Target, an archaeal CRM domain-containing protein: MLQQKEIQLGKKGITPEFIKDIENRLEKHRNITLKVGVLKSIRPEGKADVKKYADELVEKLGEKYTVKTLGFSIFLRKWRKARVPKE

Starting binder, a nanobody (VHH): QVQLVESGGGMVQPGGSLRLSCAASGFTSDAYYDSWVRRAPGKGPEWVSVINFSGSKTSYADSVEGRFTISRDNAKNTLYLQMNSLKPEDTALYYCARRSARWDEPPNIYWGQGTQVTVSS

Predicted starting complex, target first:
Amino acid sequence: MLQQKEIQLGKKGITPEFIKDIENRLEKHRNITLKVGVLKSIRPEGKADVKKYADELVEKLGEKYTVKTLGFSIFLRKWRKARVPKE
Amino acid sequence: QVQLVESGGGMVQPGGSLRLSCAASGFTSDAYYDSWVRRAPGKGPEWVSVINFSGSKTSYADSVEGRFTISRDNAKNTLYLQMNSLKPEDTALYYCARRSARWDEPPNIYWGQGTQVTVSS
Repeated sequence: MLQQKEIQLGKKGITPEFIKDIENRLEKHRNITLKVGVLKSIRPEGKADVKKYADELVEKLGEKYTVKTLGFSIFLRKWRKARVPKE
Repeated sequence: QVQLVESGGGMVQPGGSLRLSCAASGFTSDAYYDSWVRRAPGKGPEWVSVINFSGSKTSYADSVEGRFTISRDNAKNTLYLQMNSLKPEDTALYYCARRSARWDEPPNIYWGQGTQVTVSS
């Protein structure tokens, strides 16, 4: 049974330190899903804000990361290897 | 309807330079990774370079590192590949490709039709 790890995106937003923390956690625990909870005070538009944060996270993390949203949470994975796009 | 269109290919001598362009249209999201992929005669596809939507993250295949530069101009919806110090082994059909960063959508890969680059004396 996979153990999910959780962190919170808070009022400081998506800082370089936050990105580095995500990178370190997903490198240390390969093949896990990282859950990112979004603090209510930074999502006044609800799920629309959560989707914007999700897009920003993968933008700053890079092509080896992938994202989805469920409710007010963001889920992140690191692919072991970037795939060559299939033709 | 979404579309990717490459241009800028051609014939060039070894040591020369070319700049490839890829015009994107019809896309409504910005959670994509854009790539250049090439296919040399008789070979399968080879990843060349990738860039995120903002342009802040780039990566290159070892065979082109230091010679090729990927970039983008989001005001023009255009992806670029600057190719310097070209070698005969860079001869290939070059494609731009766009894929989704979201795993809860099927991995959608969109391809252009390619632009030919030929490097020979």

The site spans a target helix (K51 to L61), a turn at G62 and E63, strands containing Y65 to T69 and F75 to R77, and a tail from W79 to E87. In the starting model, the binder's CDR1 and CDR2 loops meet the helix and turn, CDR3 pairs with the backbone of target V67, and the framework rests against the tail.

Numbering is sequential along each chain and follows no antibody scheme. All structures and binding effects here are inferred by computation, not observed in experiments.

## Trial 1: R99N

R99N, in CDR3, is predicted to diminish binding. The arginine forms a salt bridge with target E63 and a hydrogen bond to its backbone. The variant cannot be placed reliably, but a short, neutral asparagine probably fails to replace those links. The starting design remains the parent sequence, the best so far and the base for further mutations.

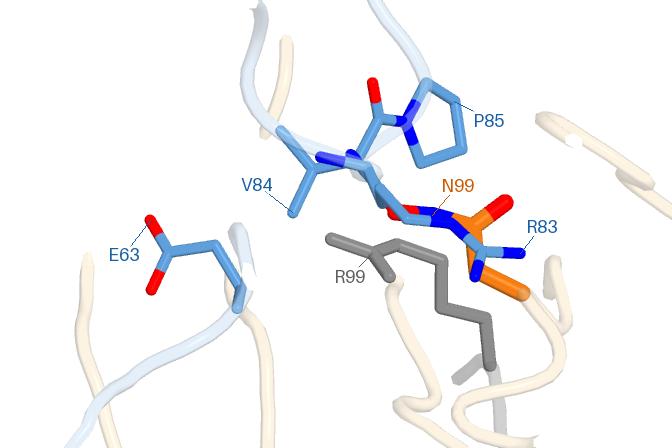
R99N near target E63, R83, V84 and P85, with the old side chain gray, the new one orange and target residues blue. Each close-up shows one of several predicted models, with close polar atoms joined by dashes; a bond that most other predictions lack is treated as absent in the text.

## Trial 2: S56R, R102I

The variant with S56R in CDR2 and R102I in CDR3 ranks lower. Binder S56 only grazes target E59, while R102 makes a salt bridge with target D55. Isoleucine cannot pair with that acid, a plausible cost, though the pose is uncertain and either mutation could be responsible.

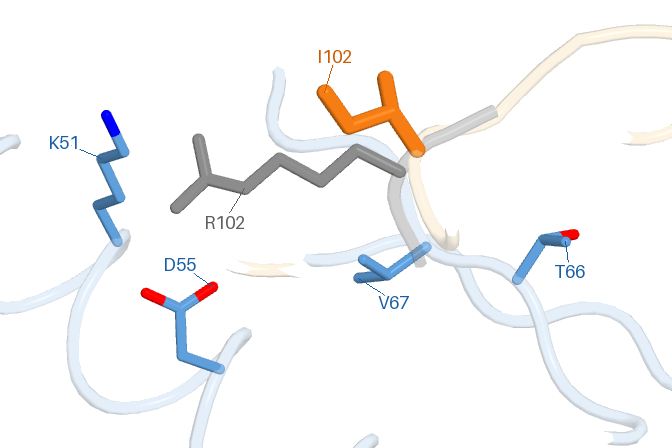
R102I with target K51, D55, T66 and V67.

## Trial 3: R102Y

The predicted effect of R102Y in CDR3 is strongly positive. Tyrosine trades the salt bridge with target D55 for a hydrogen bond and adds packing against target V67. It likely suits this spot by offering a polar tip to the helix and a ring to the nonpolar strand residue. Although binder V37 loses contact with target P85, R102Y enters the parent sequence.

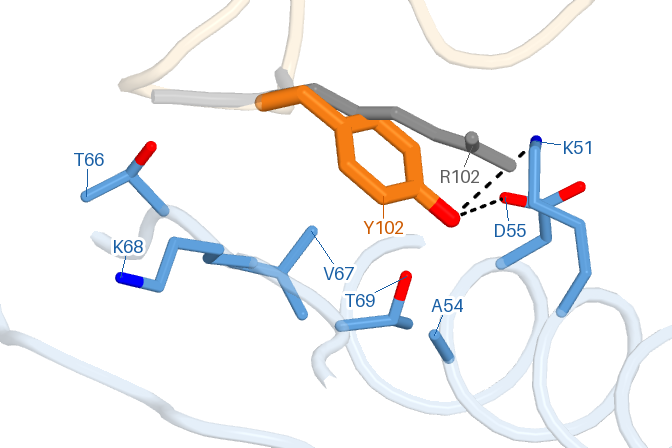
R102Y among target K51, A54, D55 and T66 to T69.

## Trial 4: Y32D, R99L

Together, Y32D in CDR1 and R99L in CDR3 are predicted to diminish binding greatly. Binder Y32 has no stable target contact, whereas R99 lies against target W79 in this parent. That makes the lost arginine the likelier cause, but there is no dependable pose to check.

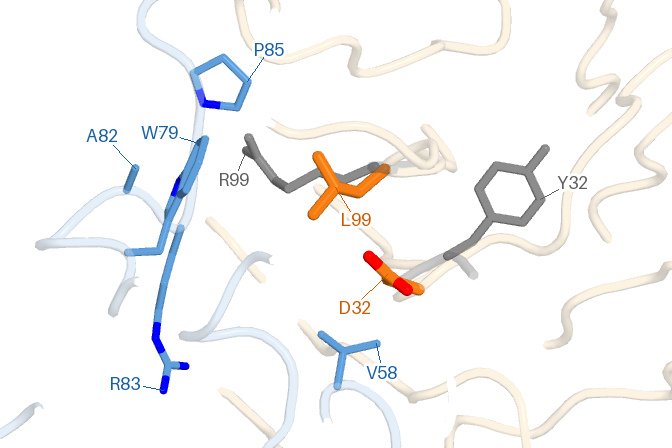
R99L and Y32D laid onto the parent's pose, with target V58, W79, R83 and P85.

## Trial 5: A31V, Y32D

The CDR1 pair A31V and Y32D is predicted to boost binding. Alanine only brushes target D55, while valine packs against both D55 and E59, perhaps filling space along the helix. Binder position 32 has no steady contact before or after, and binder D104 loses its packing on target K68. The contacts point to valine, though its effect is not isolated. Both mutations join the parent sequence.

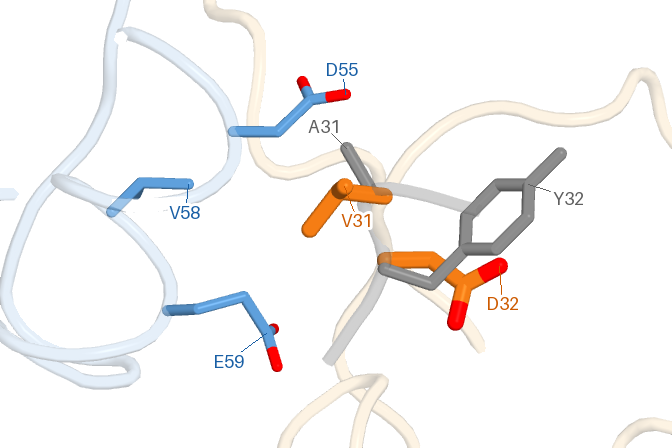
A31V and Y32D with target D55, V58 and E59.

## Trial 6: V31Y, R99G

With V31Y in CDR1 and R99G in CDR3, the design ranks far lower. In the parent, V31 touches target D55 and E59, and R99 bonds to the target E63 backbone and leans on W79. Glycine has no side chain to do this, and tyrosine may fit the helix poorly. The model does not settle on a pose.

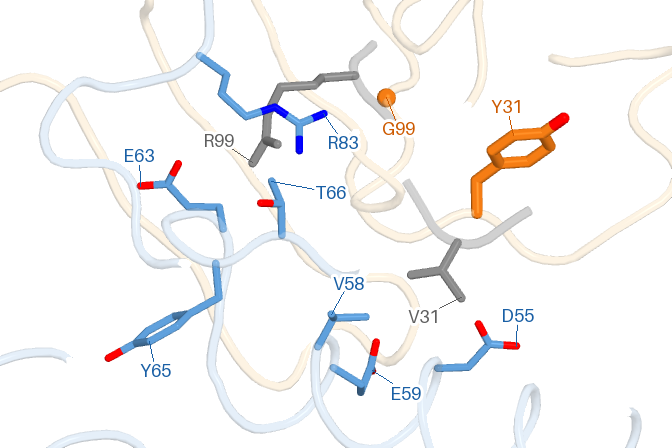
R99G and V31Y with target D55, E59, E63 and R83.

## Trial 7: Y102F

Y102F in CDR3 has a strongly negative predicted effect. Phenylalanine keeps the ring that meets target V67 but lacks the hydroxyl that bonds to target D55. No reliable pose emerges, yet so small a chemical change suggests that the hydroxyl matters a great deal.

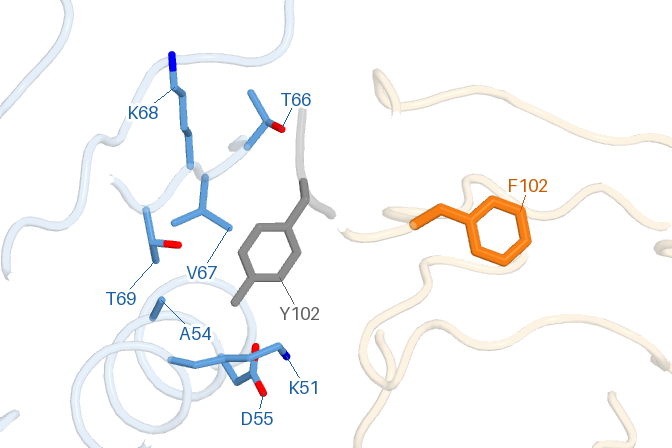
Y102F laid onto the parent's pose, with target K51, A54, D55 and V67.

## Trial 8: Y33Q

The CDR1 mutation Y33Q ranks lower. Tyrosine covers target V58, G62 and E63 and hydrogen-bonds to the backbone of the first two. Glutamine keeps the E63 contact and bonds instead to target W79 and the Y65 backbone. Among other shifts, binder K57 leaves target K60. The new polar links apparently do not make up for a ring lying across the turn.

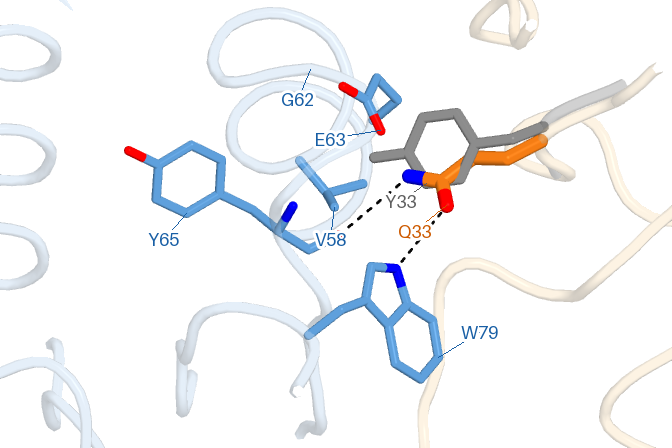
Y33Q with target V58, G62, E63, Y65 and W79.

## Trial 9: S54K, R99F, Y102L

Combining S54K in CDR2 with R99F and Y102L in CDR3 is predicted to diminish binding sharply. The original residues hydrogen-bond to target E59, the E63 backbone and D55, respectively. Disturbing all three polar anchors may explain the drop, but the variant's placement is unresolved and their shares are unknown.

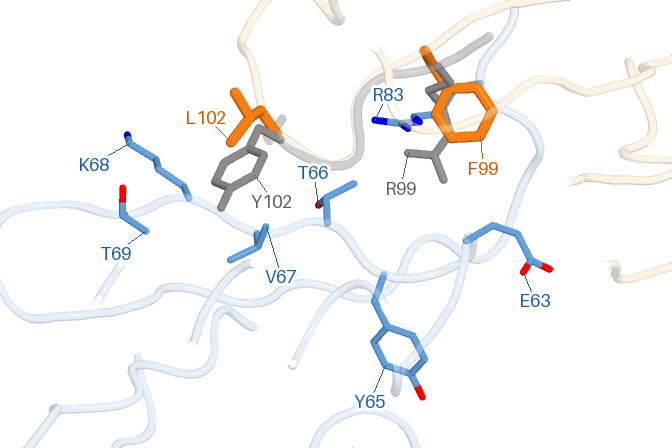
Y102L and R99F with target E63, Y65 to T69 and R83.

## Trial 10: A101E, W103H, D104W

For A101E, W103H and D104W, all in CDR3, the predicted effect is strongly negative. Binder A101 and W103 pair with the backbone of target V67, and the tryptophan spreads over target T66 to K68 and F75 to R77. Binder D104 hardly reaches target K68. Histidine may cover too little surface, and glutamate may crowd target V58, though no trustworthy pose confirms either idea.

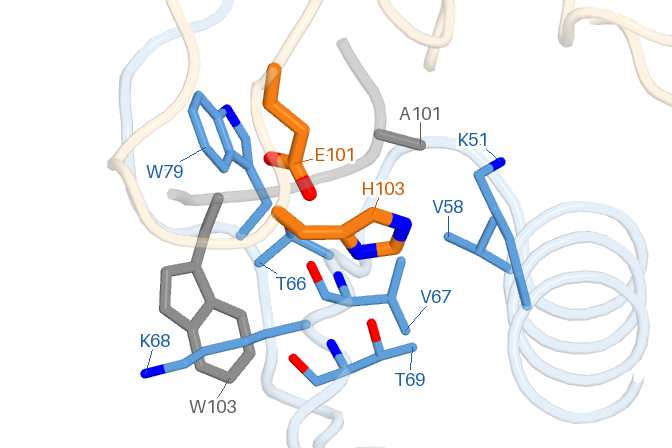
W103H and A101E laid onto the parent's pose, with target V58, T66 to T69 and W79.

## Trial 11: D30W, R99F, W103L

A variant carrying D30W in CDR1 with R99F and W103L in CDR3 ranks far lower. Binder position 30 loses a salt bridge with target K51. F99 moves to target R83 and P85, and L103 meets target T66, W79 and R83, giving up the backbone pairing with V67. The whole pose shifts, suggesting that CDR3 slips from the strand toward the tail.

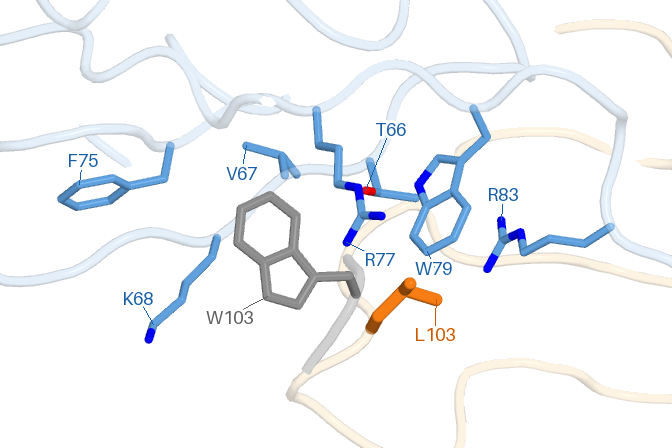
W103L with target T66 to K68, F75, R77, W79 and R83.

## Trial 12: F53R, R99H

F53R in CDR2 plus R99H in CDR3 is predicted to diminish binding substantially. Binder position 53 keeps its hydrogen bond to target E59, which comes from the backbone. H99 loses the arginine's contacts with target E63 and W79 and only skims R83. That loss is the more visible explanation, although F53R may contribute.

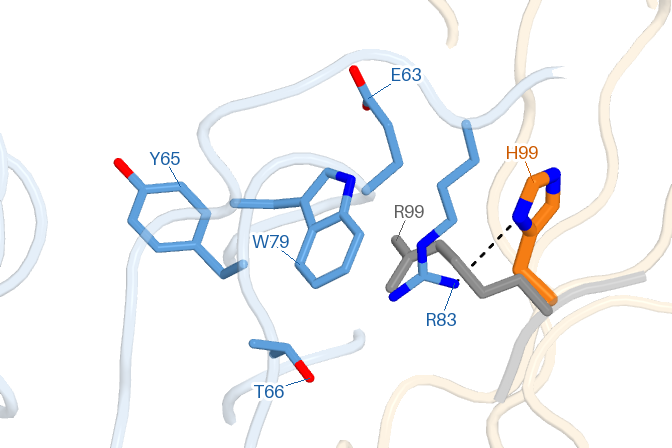
R99H with target E63, Y65, T66, W79 and R83.

## Trial 13: V50A

The predicted effect of V50A in CDR2 is negative. Both side chains touch target E63. Binder V37 loses target V84, while contacts appear elsewhere, including a hydrogen bond from binder S59 to target E63. Alanine may fill the space less well, but the contacts give no clear explanation.

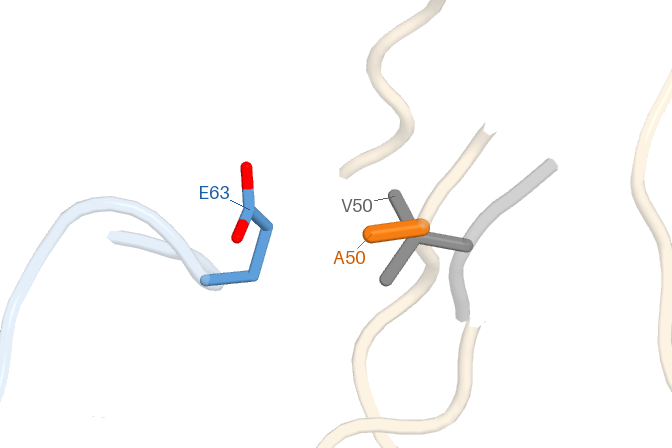
V50A beside target E63.

## Trial 14: V50I, R99L

With V50I in CDR2 and R99L in CDR3, the design ranks much lower. Isoleucine still meets target E63 and leucine still meets target W79, but the hydrogen bond to the E63 backbone disappears and the binder moves. Nonpolar packing at position 99 seems insufficient, though V50I could share the cost.

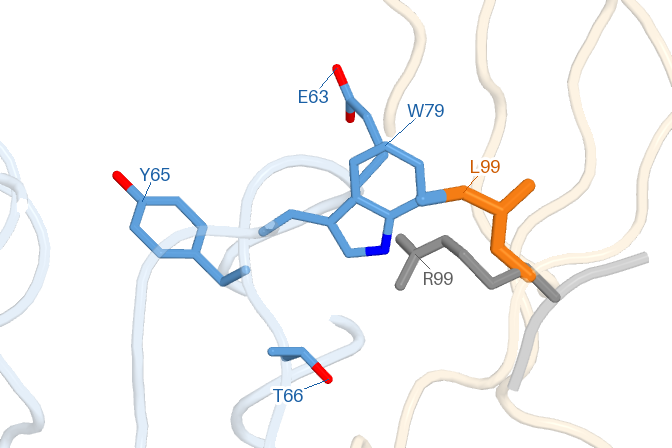
R99L with target E63, Y65, T66 and W79.

## Trial 15: S59E

S59E in CDR2 leaves predicted binding essentially unchanged. The serine scarcely touches target R83. The new glutamate forms a salt bridge with it but also sits near the like charge of target E63, so attraction and repulsion may cancel. The parent sequence keeps serine.

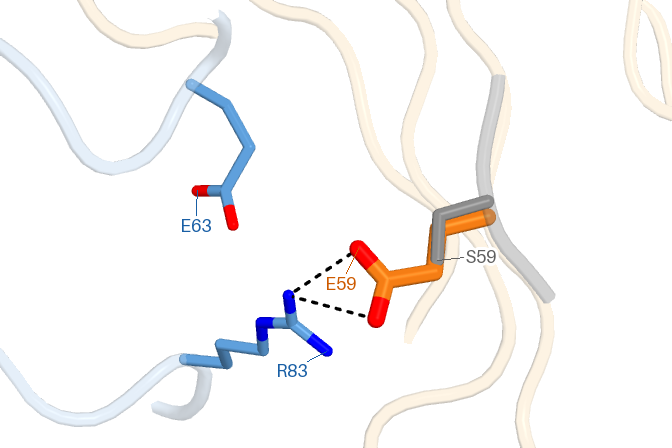
Binder S59E with target E63 and R83.

## Trial 16: V31Y

On its own, V31Y in CDR1 has a strongly negative predicted effect. Tyrosine contacts target D55 and E59 just as valine does, while binder K57 loses target L61 and binder D104 regains target K68. These changes hardly account for so large a drop; the ring may simply be too bulky against the helix.

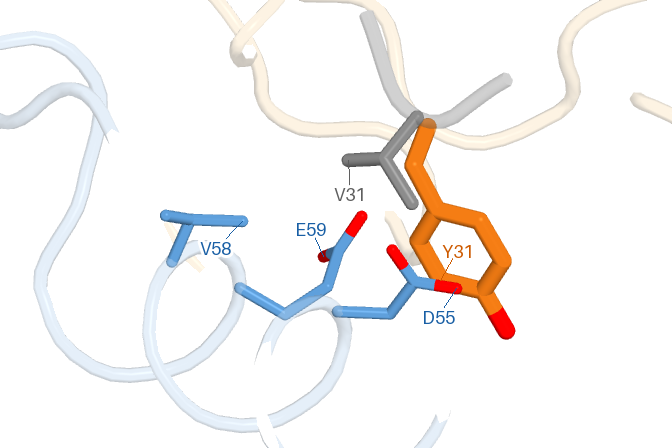
V31Y with target D55, V58 and E59.

## Trial 17: D30S, Y33F, K57L

D30S and Y33F in CDR1, together with K57L in CDR2, are predicted to boost binding. S30 gives up the salt bridge with target K51. F33 loses the tyrosine's hydrogen bonds but still covers target V58, G62 and E63. L57 keeps contact with target K60, though not L61. Binder Y102 and D104 gain packing on target K51 and K68, respectively.

The ring appears sufficient at position 33, and leucine may help by removing a positive charge beside target K60. No single mutation can be credited, and all three enter the parent sequence.

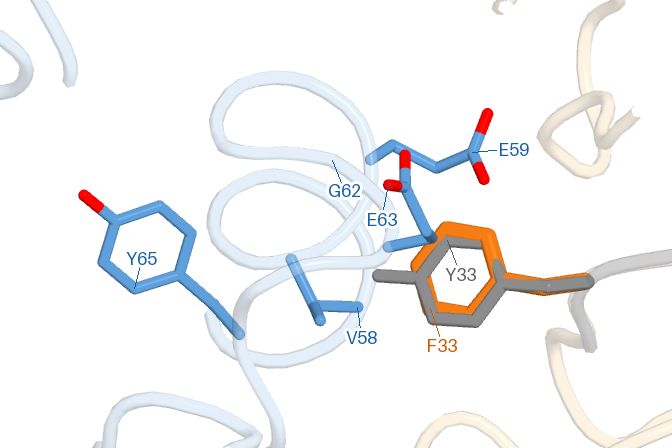
Y33F with target V58, E59, G62, E63 and Y65.

## Trial 18: F33R, V50E

The pairing of F33R in CDR1 and V50E in CDR2 ranks far lower. Arginine hydrogen-bonds to the backbone of target V58, G62, E63 and Y65 but loses the ring's packing on V58 and G62. E50 brings a negative charge next to target E63, and binder Y102 loses target A54. Repulsion and lost packing probably outweigh the added bonds.

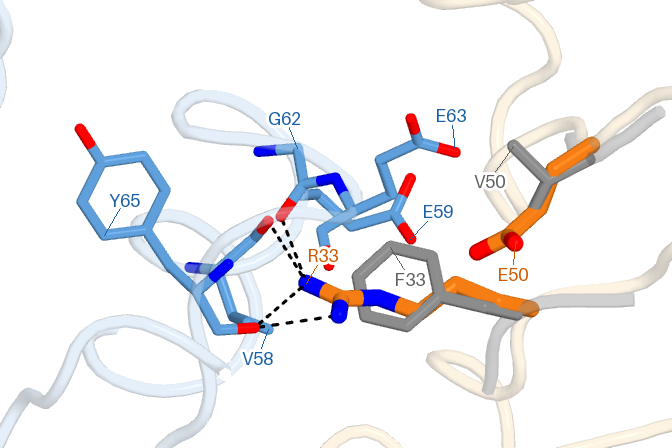
F33R and V50E with target V58, E59, G62, E63 and Y65.

## Trial 19: F33H, A101V, Y102M

For F33H in CDR1 with A101V and Y102M in CDR3, the predicted effect is strongly negative. Histidine offers the target's turn a more polar ring, valine adds bulk where alanine meets target V58, and methionine lacks the hydroxyl that bonds to target D55. Any of these could matter, as the binding geometry is uncertain.

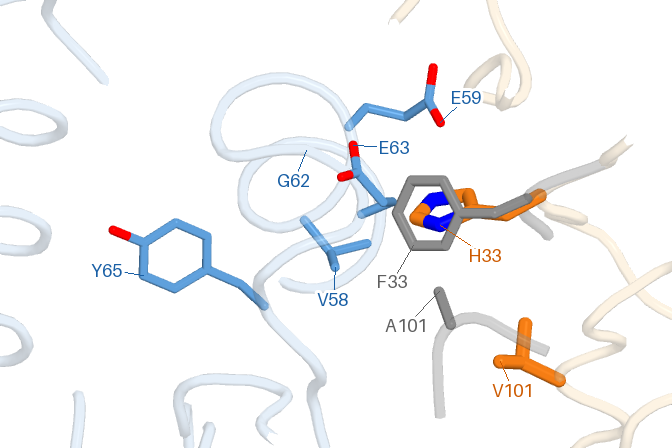
F33H and A101V laid onto the parent's pose, with target V58, E59, G62, E63 and Y65.

## Final design

The highest-ranked design comes from trial 17: QVQLVESGGGMVQPGGSLRLSCAASGFTSSVDFDSWVRRAPGKGPEWVSVINFSGSLTSYADSVEGRFTISRDNAKNTLYLQMNSLKPEDTALYYCARRSAYWDEPPNIYWGQGTQVTVSS

It carries D30S, A31V, Y32D, Y33F, K57L and R102Y, ranks far higher than the start, and has a confidently predicted interface.

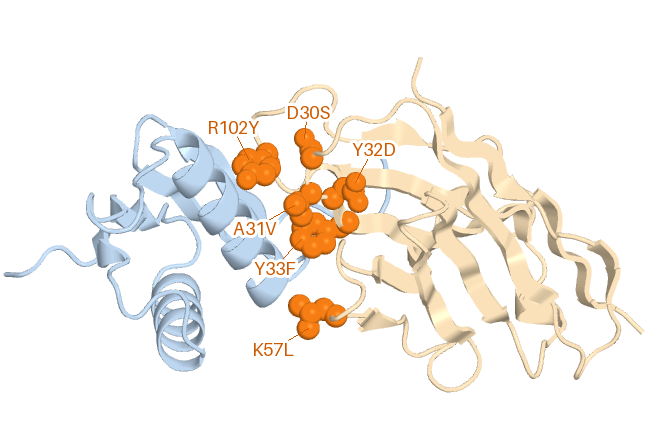
The final complex, with the target pale blue, the binder pale orange and side chains that differ from the start as orange spheres.

## What this target wants

In the binder's CDR3, the predictions favor tyrosine at 102, with its ring on target K51, A54 and V67 and its hydroxyl on D55. They also favor arginine at 99, reaching target W79 and the E63 backbone. Every variant replacing it ranks lower, though only R99N tests it alone. Small A101 and broad, aromatic W103 hold the target strand, but are varied only in combinations.

Along the target's helix and turn, the models prefer compact valine at binder positions 31 and 50 and phenylalanine or tyrosine at 33. Binder N52, S54 and the F53 backbone supply hydrogen bonds to target E59, while L57 rests on target K60. Framework residues V37, R39, P45, W47 and W111 meet the target's tail and are untested.

The predictions argue against a bulky ring at binder position 31, dropping the hydroxyl at 102, shrinking 50 and, less certainly, placing an acid there beside target E63. They also disfavor trading the aromatic packing at 33 for a flexible polar side chain, even one that makes new hydrogen bonds.